# A nanobody against the N-terminal helix of a NifU domain

The surface covered by this nanobody is a short helix near the N-terminus of its target, together with the following loop, a neighbouring strand and part of the C-terminal tail. The target is the NIF system FeS cluster assembly NifU N-terminal domain-containing protein from Trichococcus. All structures and binding outcomes here are computed, not measured.

Target sequence: MEKKDLELILANFGPKKEFIGDGYFRIRDKGNEHYEIAYLVSACCGTTNYFPQIAVHVEGDKVVPDSVLDLVSNPAKMLSYSPETSAVMEQELDKLCEKFLAVKNLKAGSTGTPD

Starting nanobody: EVQLVESGGGLVKPGGSLRLSCAASGFISSFAHLAWFRQAPGKEREFVSAILRSGLTLYARSVKGRFTISRDNAKNSLYLQMNSLRAEDTAVYYCAAILRGGPIRDPESFDYWGQGTLVTVSS

A model of the two together, with the target as the first chain:
């Protein structure tokens, strides 16, 4: 995931979850080049579960995953960044990025106008 | 405290051009998003254009191809070049800024606002 895609997501999604299609989309700026990117689905009793939430930080032009939390899959996933988990976490981050861009018809290098 | 001040509004004939400026009292390079909004009489404030920290530009469909947003970090200023103006472009134009990101089409996302400059397009 590139910093350019993160910036496009920041311009089109907010810290309050937004229902689009089948689930909720949210991005939070945690400060100090740290962000939380989340897709959430409805659960029991008016609650939502992460599917997933990925904490990230920015290093130069790259977005690096710090943690992956998926409370919907069976088994649940709770990953922290390491040499053993890096490839899987980067794949999860790329999938989540594409989900955000696709749901509003955003493209890497586009003007970011979904209409 | 950041202050935004718009200028360059006025009366222009249809098909004419205007350039709006927005001077900031703080560093505009520190904002995630800078934008122009407009509000016509009796209407809600609507998104016109935005420029992101990286320089990526975004436009409302109604102005795309006619309006150009730009900034000059050295002059601490945001600009809107408006060409091929139409009567429907008549509005008060506002400069706005978001510090940490958020949806640019939602006025509630913006932390700082200018007082506005009036643009009238009339024959």
């Amino acid at each position: 995931m590139e910093k350019k895609d993160l910036e496009l997501i920041l311009a089109n999604f907010g810290p309050k979850k937004e229902f689009i299609g089948d689930g909720y989309f949210r991005i939070r700026d945690k400060g100090n080049e740290h962000y939380e990117i989340a897709y959430l689905v409805s659960a029991c009793c008016g609650t939502t579960n992460y599917f997933p939430q990925i904490a990230v930080h920015v290093e130069g032009d790259k977005v690096v995953p710090d943690s992956v939390l998926d409370l919907v899959s069976n088994p649940a996933k709770m990953l922290s960044y390491s040499p053993e988990t890096s490839a899987v976490m980067e794949q999860e981050l790329d999938k989540l990025c594409e989900k955000f861009l696709a749901v509003k018809n955003l493209k890497a290098g586009s003007t970011g106008t979904p209409d | 405290e950041v202050q935004l001040v718009e200028s360059g509004g006025g009366l222009v004939k249809p098909g004419g051009s205007l350039r709006l400026s927005c001077a900031a009292s703080g560093f505009i390079s520190s904002f995630a998003h800078l934008a122009w909004f407009r509000q016509a009489p009796g209407k809600e404030r609507e998104f016109v254009s935005a420029i992101l920290r990286s320089g990526l530009t975004l436009y409302a469909r109604s102005v795309k191809g006619r309006f150009t947003i730009s900034r000059d970090n050295a002059k601490n200023s945001l600009y809107l070049q408006m060409n091929s103006l139409r009567a429907e472009d008549t509005a008060v134009y506002y400069c706005a800024a978001i510090l940490r990101g958020g949806p640019i089409r939602d006025p509630e996302s913006f932390d700082y606002w200018g007082q506005g400059t009036l643009v009238t397009v009339s024959s």

Numbering is sequential along each chain and follows no antibody scheme. Initially, the binder's CDR1 meets target L10 and A11, CDR2 contacts E7, A11 and the tail, and CDR3 covers the helix's end.

## CDR1 and CDR3 at the end of the helix

The first variant changes A to L at position 32, a CDR1 site with no steady target contact. Given this mutation, the model expects diminished binding. The complex cannot be placed reliably, which may mean that this arrangement has little room for a larger side chain.

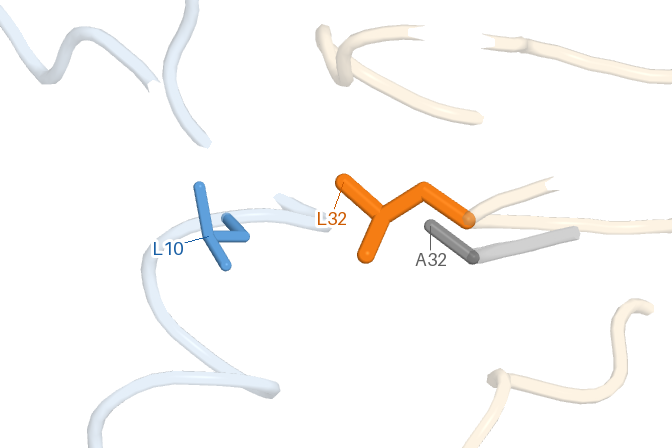
A to L at position 32 near target L10, with the old side chain gray, the new one orange and the target blue. Dashes in these pictures mark polar contacts in a single prediction; the text counts only contacts that most of the models share.

Mutating P to M at position 103 replaces a CDR3 proline that rests against target F13 and G14. Predicted binding moves downward relative to the working design. No dependable pose emerges, perhaps because methionine lacks the ring that restrains the backbone.

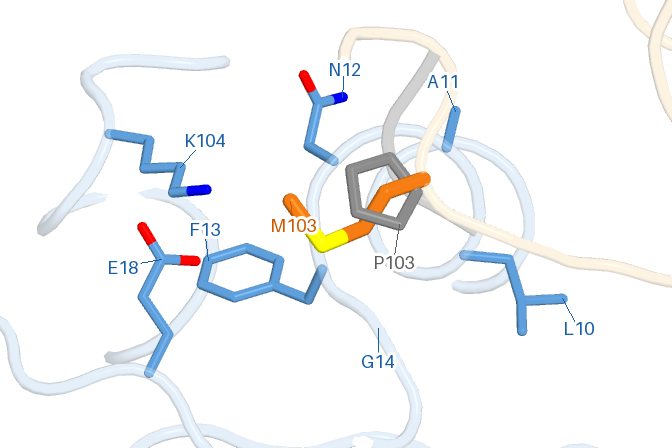
P to M at position 103, with target L10 to G14, E18 and K104.

Changing A to N at position 32 puts a polar amide in place of the non-contacting alanine. The nanobody is predicted to bind worse. Its placement is uncertain, and the parallel with leucine suggests that size matters more than polarity in this arrangement.

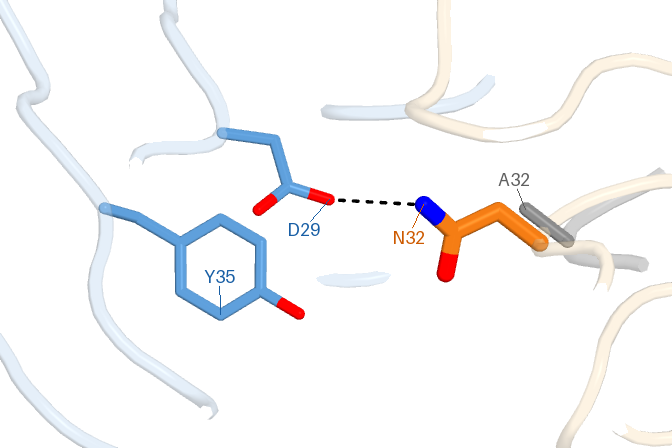
A to N at position 32, with target D29 and Y35.

With P to A at position 103, a methyl group replaces the ring against target F13 and G14. We would expect weaker binding than the working design's. The docking is unresolved, but methionine's length now seems an insufficient explanation.

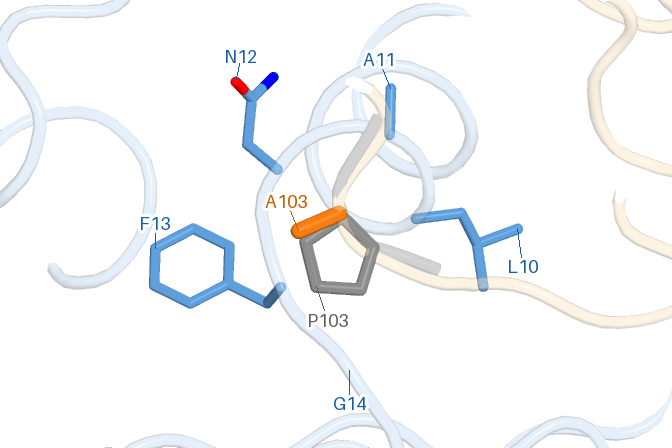
P to A at position 103, with target L10 to G14.

Elsewhere in CDR3, S to L at position 109 replaces a serine with no consistent target partner. The predicted direction of binding is downward. No reliable contacts are available to explain this.

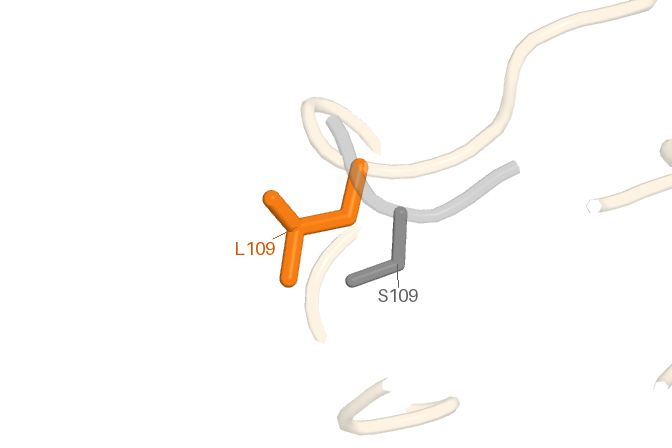
S to L at position 109, with no target residue near enough to draw.

The mutation P to Y at position 103 offers an aromatic ring where proline meets target F13 and G14. Computed affinity falls. The model settles on no pose, so nothing supports stacking with F13.

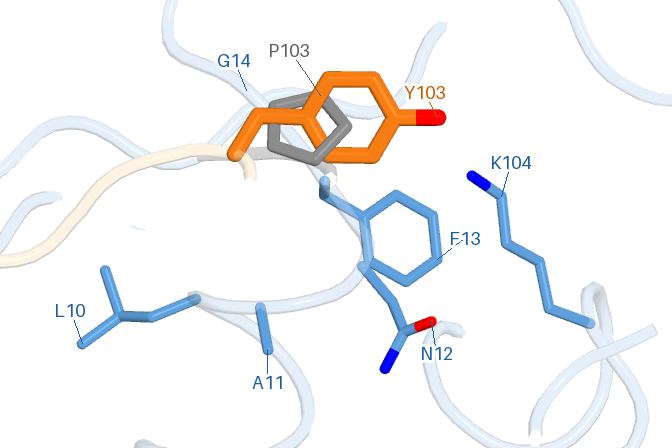
P to Y at position 103, with target L10 to G14 and K104.

Changing P to S at position 103 brings a small polar residue to the same contact. The model expects diminished binding. The complex is again poorly defined, perhaps because serine loosens the loop.

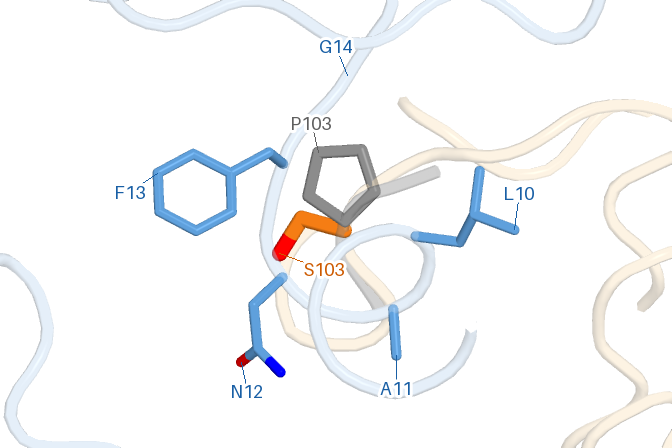
P to S at position 103, with target L10 to G14.

Next door, G to P at position 102 replaces a glycine whose backbone hydrogen-bonds to that of target L10. Per the model, binding moves downward. No trustworthy pose remains; proline lacks an amide hydrogen and cannot adopt many of glycine's conformations, and either could matter.

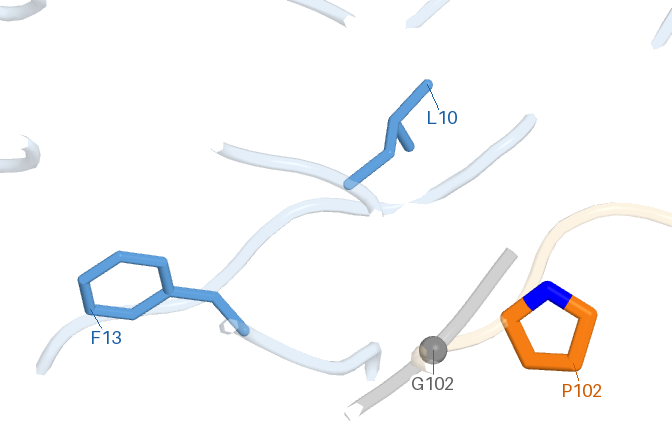
G to P at position 102, with target L10 and F13.

## The target's tail and the tip of CDR3

In CDR2, Y to L at position 59 alters a residue whose backbone hydrogen-bonds to target T113. The variant is predicted to bind about as well, and tyrosine stays. Leucine only grazes target T113 and P114, suggesting that this tail contact contributes little.

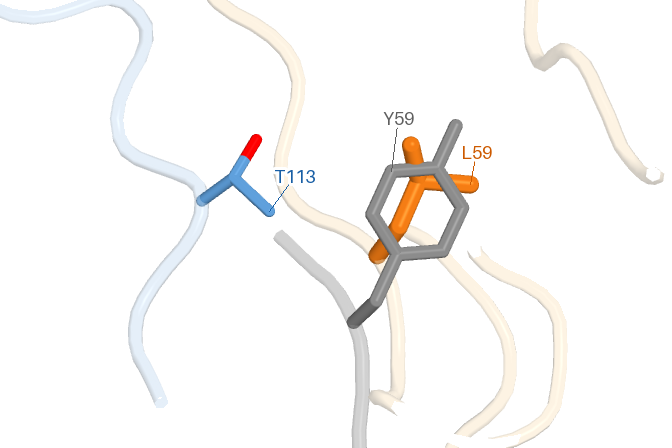
Y to L at position 59, with target T113.

Changing P to I at position 103 sets a branched hydrophobe where proline touches target F13 and G14. We would expect weaker binding. No clear pose results, and such chemically varied replacements together suggest that the loop depends on proline's geometry.

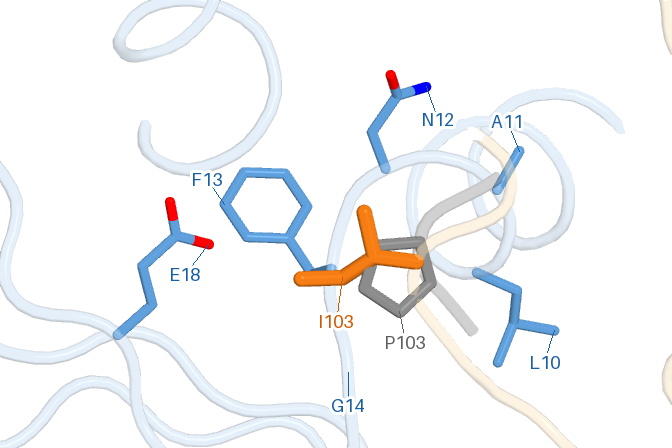
P to I at position 103, with target L10 to G14 and E18.

The mutation I to L at position 104 changes a residue that lies against target A11 and shares a backbone hydrogen bond with it. Predicted binding heads downward, leaving the starting sequence as the working design. The pose becomes uncertain, possibly because isoleucine's β-branch helps align that bond.

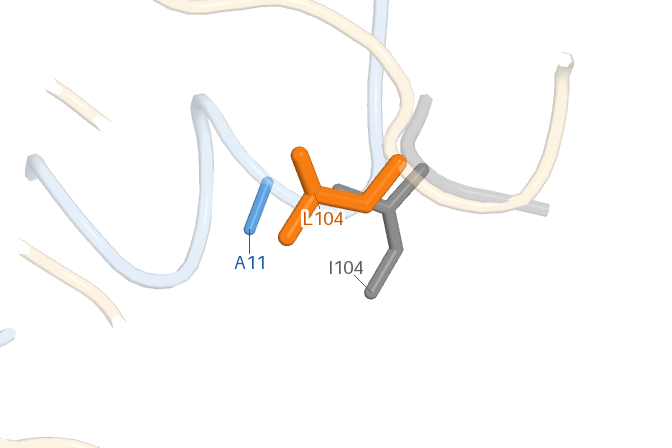
I to L at position 104, with target A11.

## The face of the helix and the adjoining strands

In CDR2, S to R at position 54 replaces a serine that hydrogen-bonds to target E7 through both backbone and side chain. Computed affinity rises, and this becomes the working design. Arginine forms salt bridges with target E7 and E33, which plausibly outweigh repulsion from nearby K3. The pose also shifts: binder R53 pairs with target D29, and binder L56 meets E7. Meanwhile, binder H33, R100 and G102 lose, respectively, their contact with target A11, contact with D29 and backbone bond to L10.

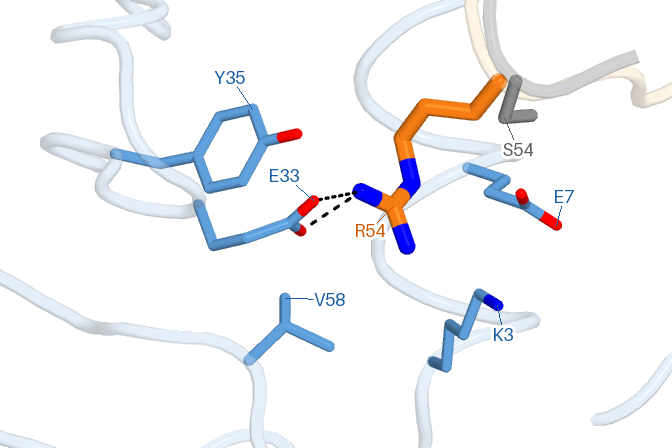
S to R at position 54, with the old binder laid onto the new pose beside target K3, E7, E33, Y35 and V58.

Changing H to N at position 33 removes a CDR1 histidine that hydrogen-bonds to the backbone of target L10. The model expects greatly diminished binding. It finds no reliable placement, and the shorter asparagine may be unable to reach that backbone.

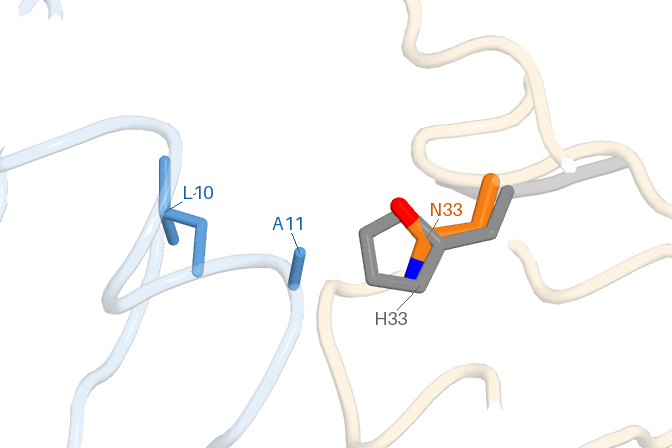
H to N at position 33, with target L10 and A11.

The mutation L to F at position 58 enlarges a CDR2 residue resting on target T113. Per the model, binding moves upward, and phenylalanine is kept. The ring lies on target L8 and A11, although binder R54 loses its salt bridge to E7. A hydrophobic patch on the helix probably offers a firmer seat than the tail.

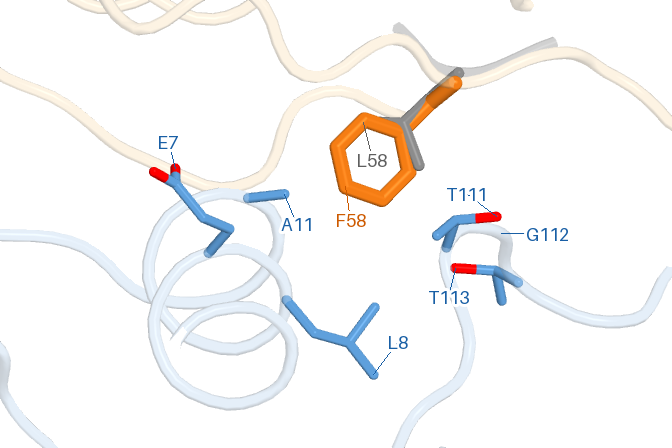
L to F at position 58, with target E7, L8, A11 and T111 to T113.

At the base of CDR3, I to T at position 98 replaces a residue without a lasting target contact. The nanobody is predicted to bind better, so threonine is carried forward. It has no steady partner either. Binder R105 gains a hydrogen bond to target N12, but the contacts do not explain how.

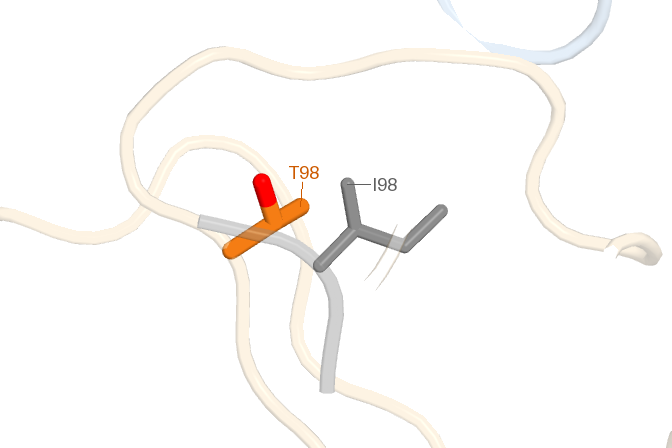
I to T at position 98, with no target residue near enough to draw.

Mutating R to Y at position 54 removes an arginine that, in the current model, touches target K3 and E7 and again bridges to both E7 and E33. We would expect stronger binding, and tyrosine joins the working design. It nestles among target K3, E7, E33, Y35 and V58, hydrogen-bonding to E33 and Y35 and, through its backbone, to E7. Binder R53 and L56 add backbone bonds to E7, and binder L52 meets target L10. Filling this pocket without a positive charge beside K3 seems worth more than the salt bridges.

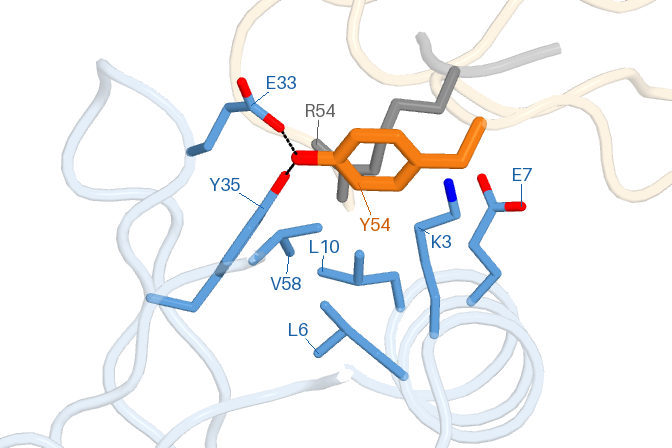
R to Y at position 54, with target K3, E7, E33, Y35 and V58.

## Around target L10

Changing G to I at position 102 adds a side chain where glycine brushes target L10, A11 and F13 to P15. Predicted binding drops sharply. Isoleucine touches L10 and binder R53 bonds to target Y35, but binder H33 and L52 lose their respective bond and packing with L10, and binder Y54 no longer rests on Y35. The added bulk probably displaces these neighbours.

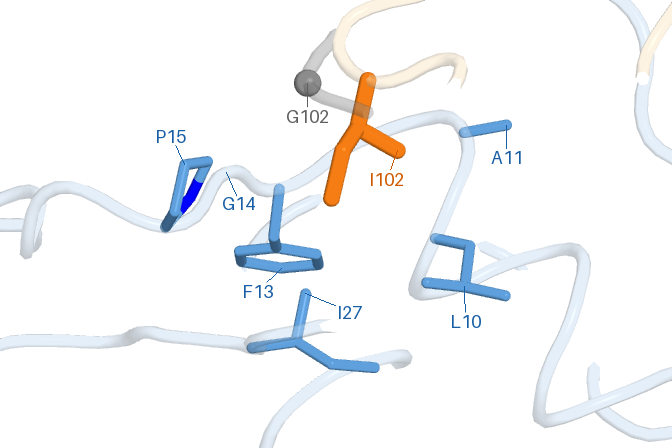
G to I at position 102, with target L10, A11, F13 to P15 and I27.

The mutation A to L at position 32 returns, now replacing an alanine that grazes target D29. Computed affinity rises, and leucine is kept. It lies against target L10, and binder R53 gains a hydrogen bond to target Y35, while binder L52 leaves L10 and binder R105 loses its bond to N12. The same mutation lowered predicted binding in the starting design, so the intervening mutations and shifted pose may have made room for it.

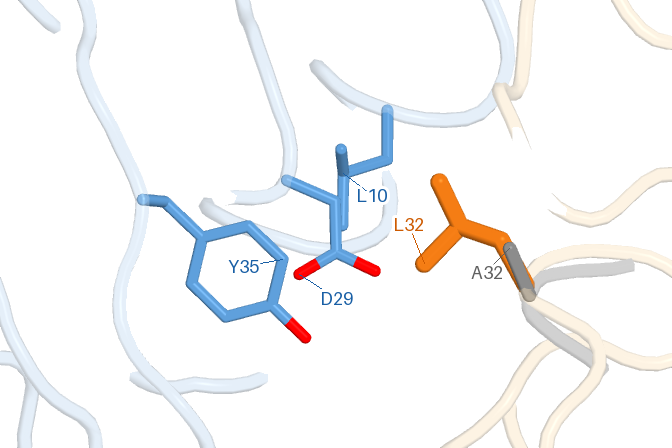
A to L at position 32, with target L10, D29 and Y35.

## The interface as a whole

The best design carries L32, Y54, F58 and T98. It is predicted to bind far better than the start, with a confidently modelled interface.

Final nanobody: EVQLVESGGGLVKPGGSLRLSCAASGFISSFLHLAWFRQAPGKEREFVSAILRYGLTFYARSVKGRFTISRDNAKNSLYLQMNSLRAEDTAVYYCAATLRGGPIRDPESFDYWGQGTLVTVSS

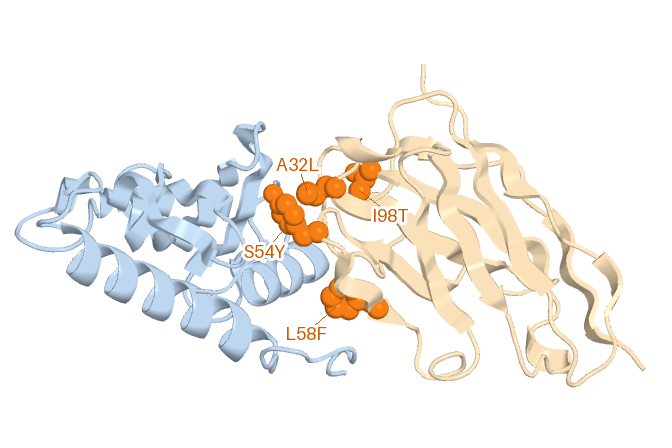
The final complex, with the target pale blue, the binder pale orange and the mutated side chains as orange spheres.

The predictions favor a binder that grips the helix from target E7 to A11. In CDR2, this means tyrosine at position 54 reaching target Y35 and V58, an aromatic ring at 58 over target L8 and A11, backbone bonds from 53, 54 and 56 to target E7, and arginine at 53 opposite target D29. In CDR1, they favor histidine at 33 bonded to the backbone of target L10 and, in the later background only, leucine at 32. In CDR3, they prefer threonine to isoleucine at 98 and retain G102, P103 and I104. They disfavor the replacements tried in that three-residue turn, especially bulk at 102, as well as asparagine at 33 and leucine at 109.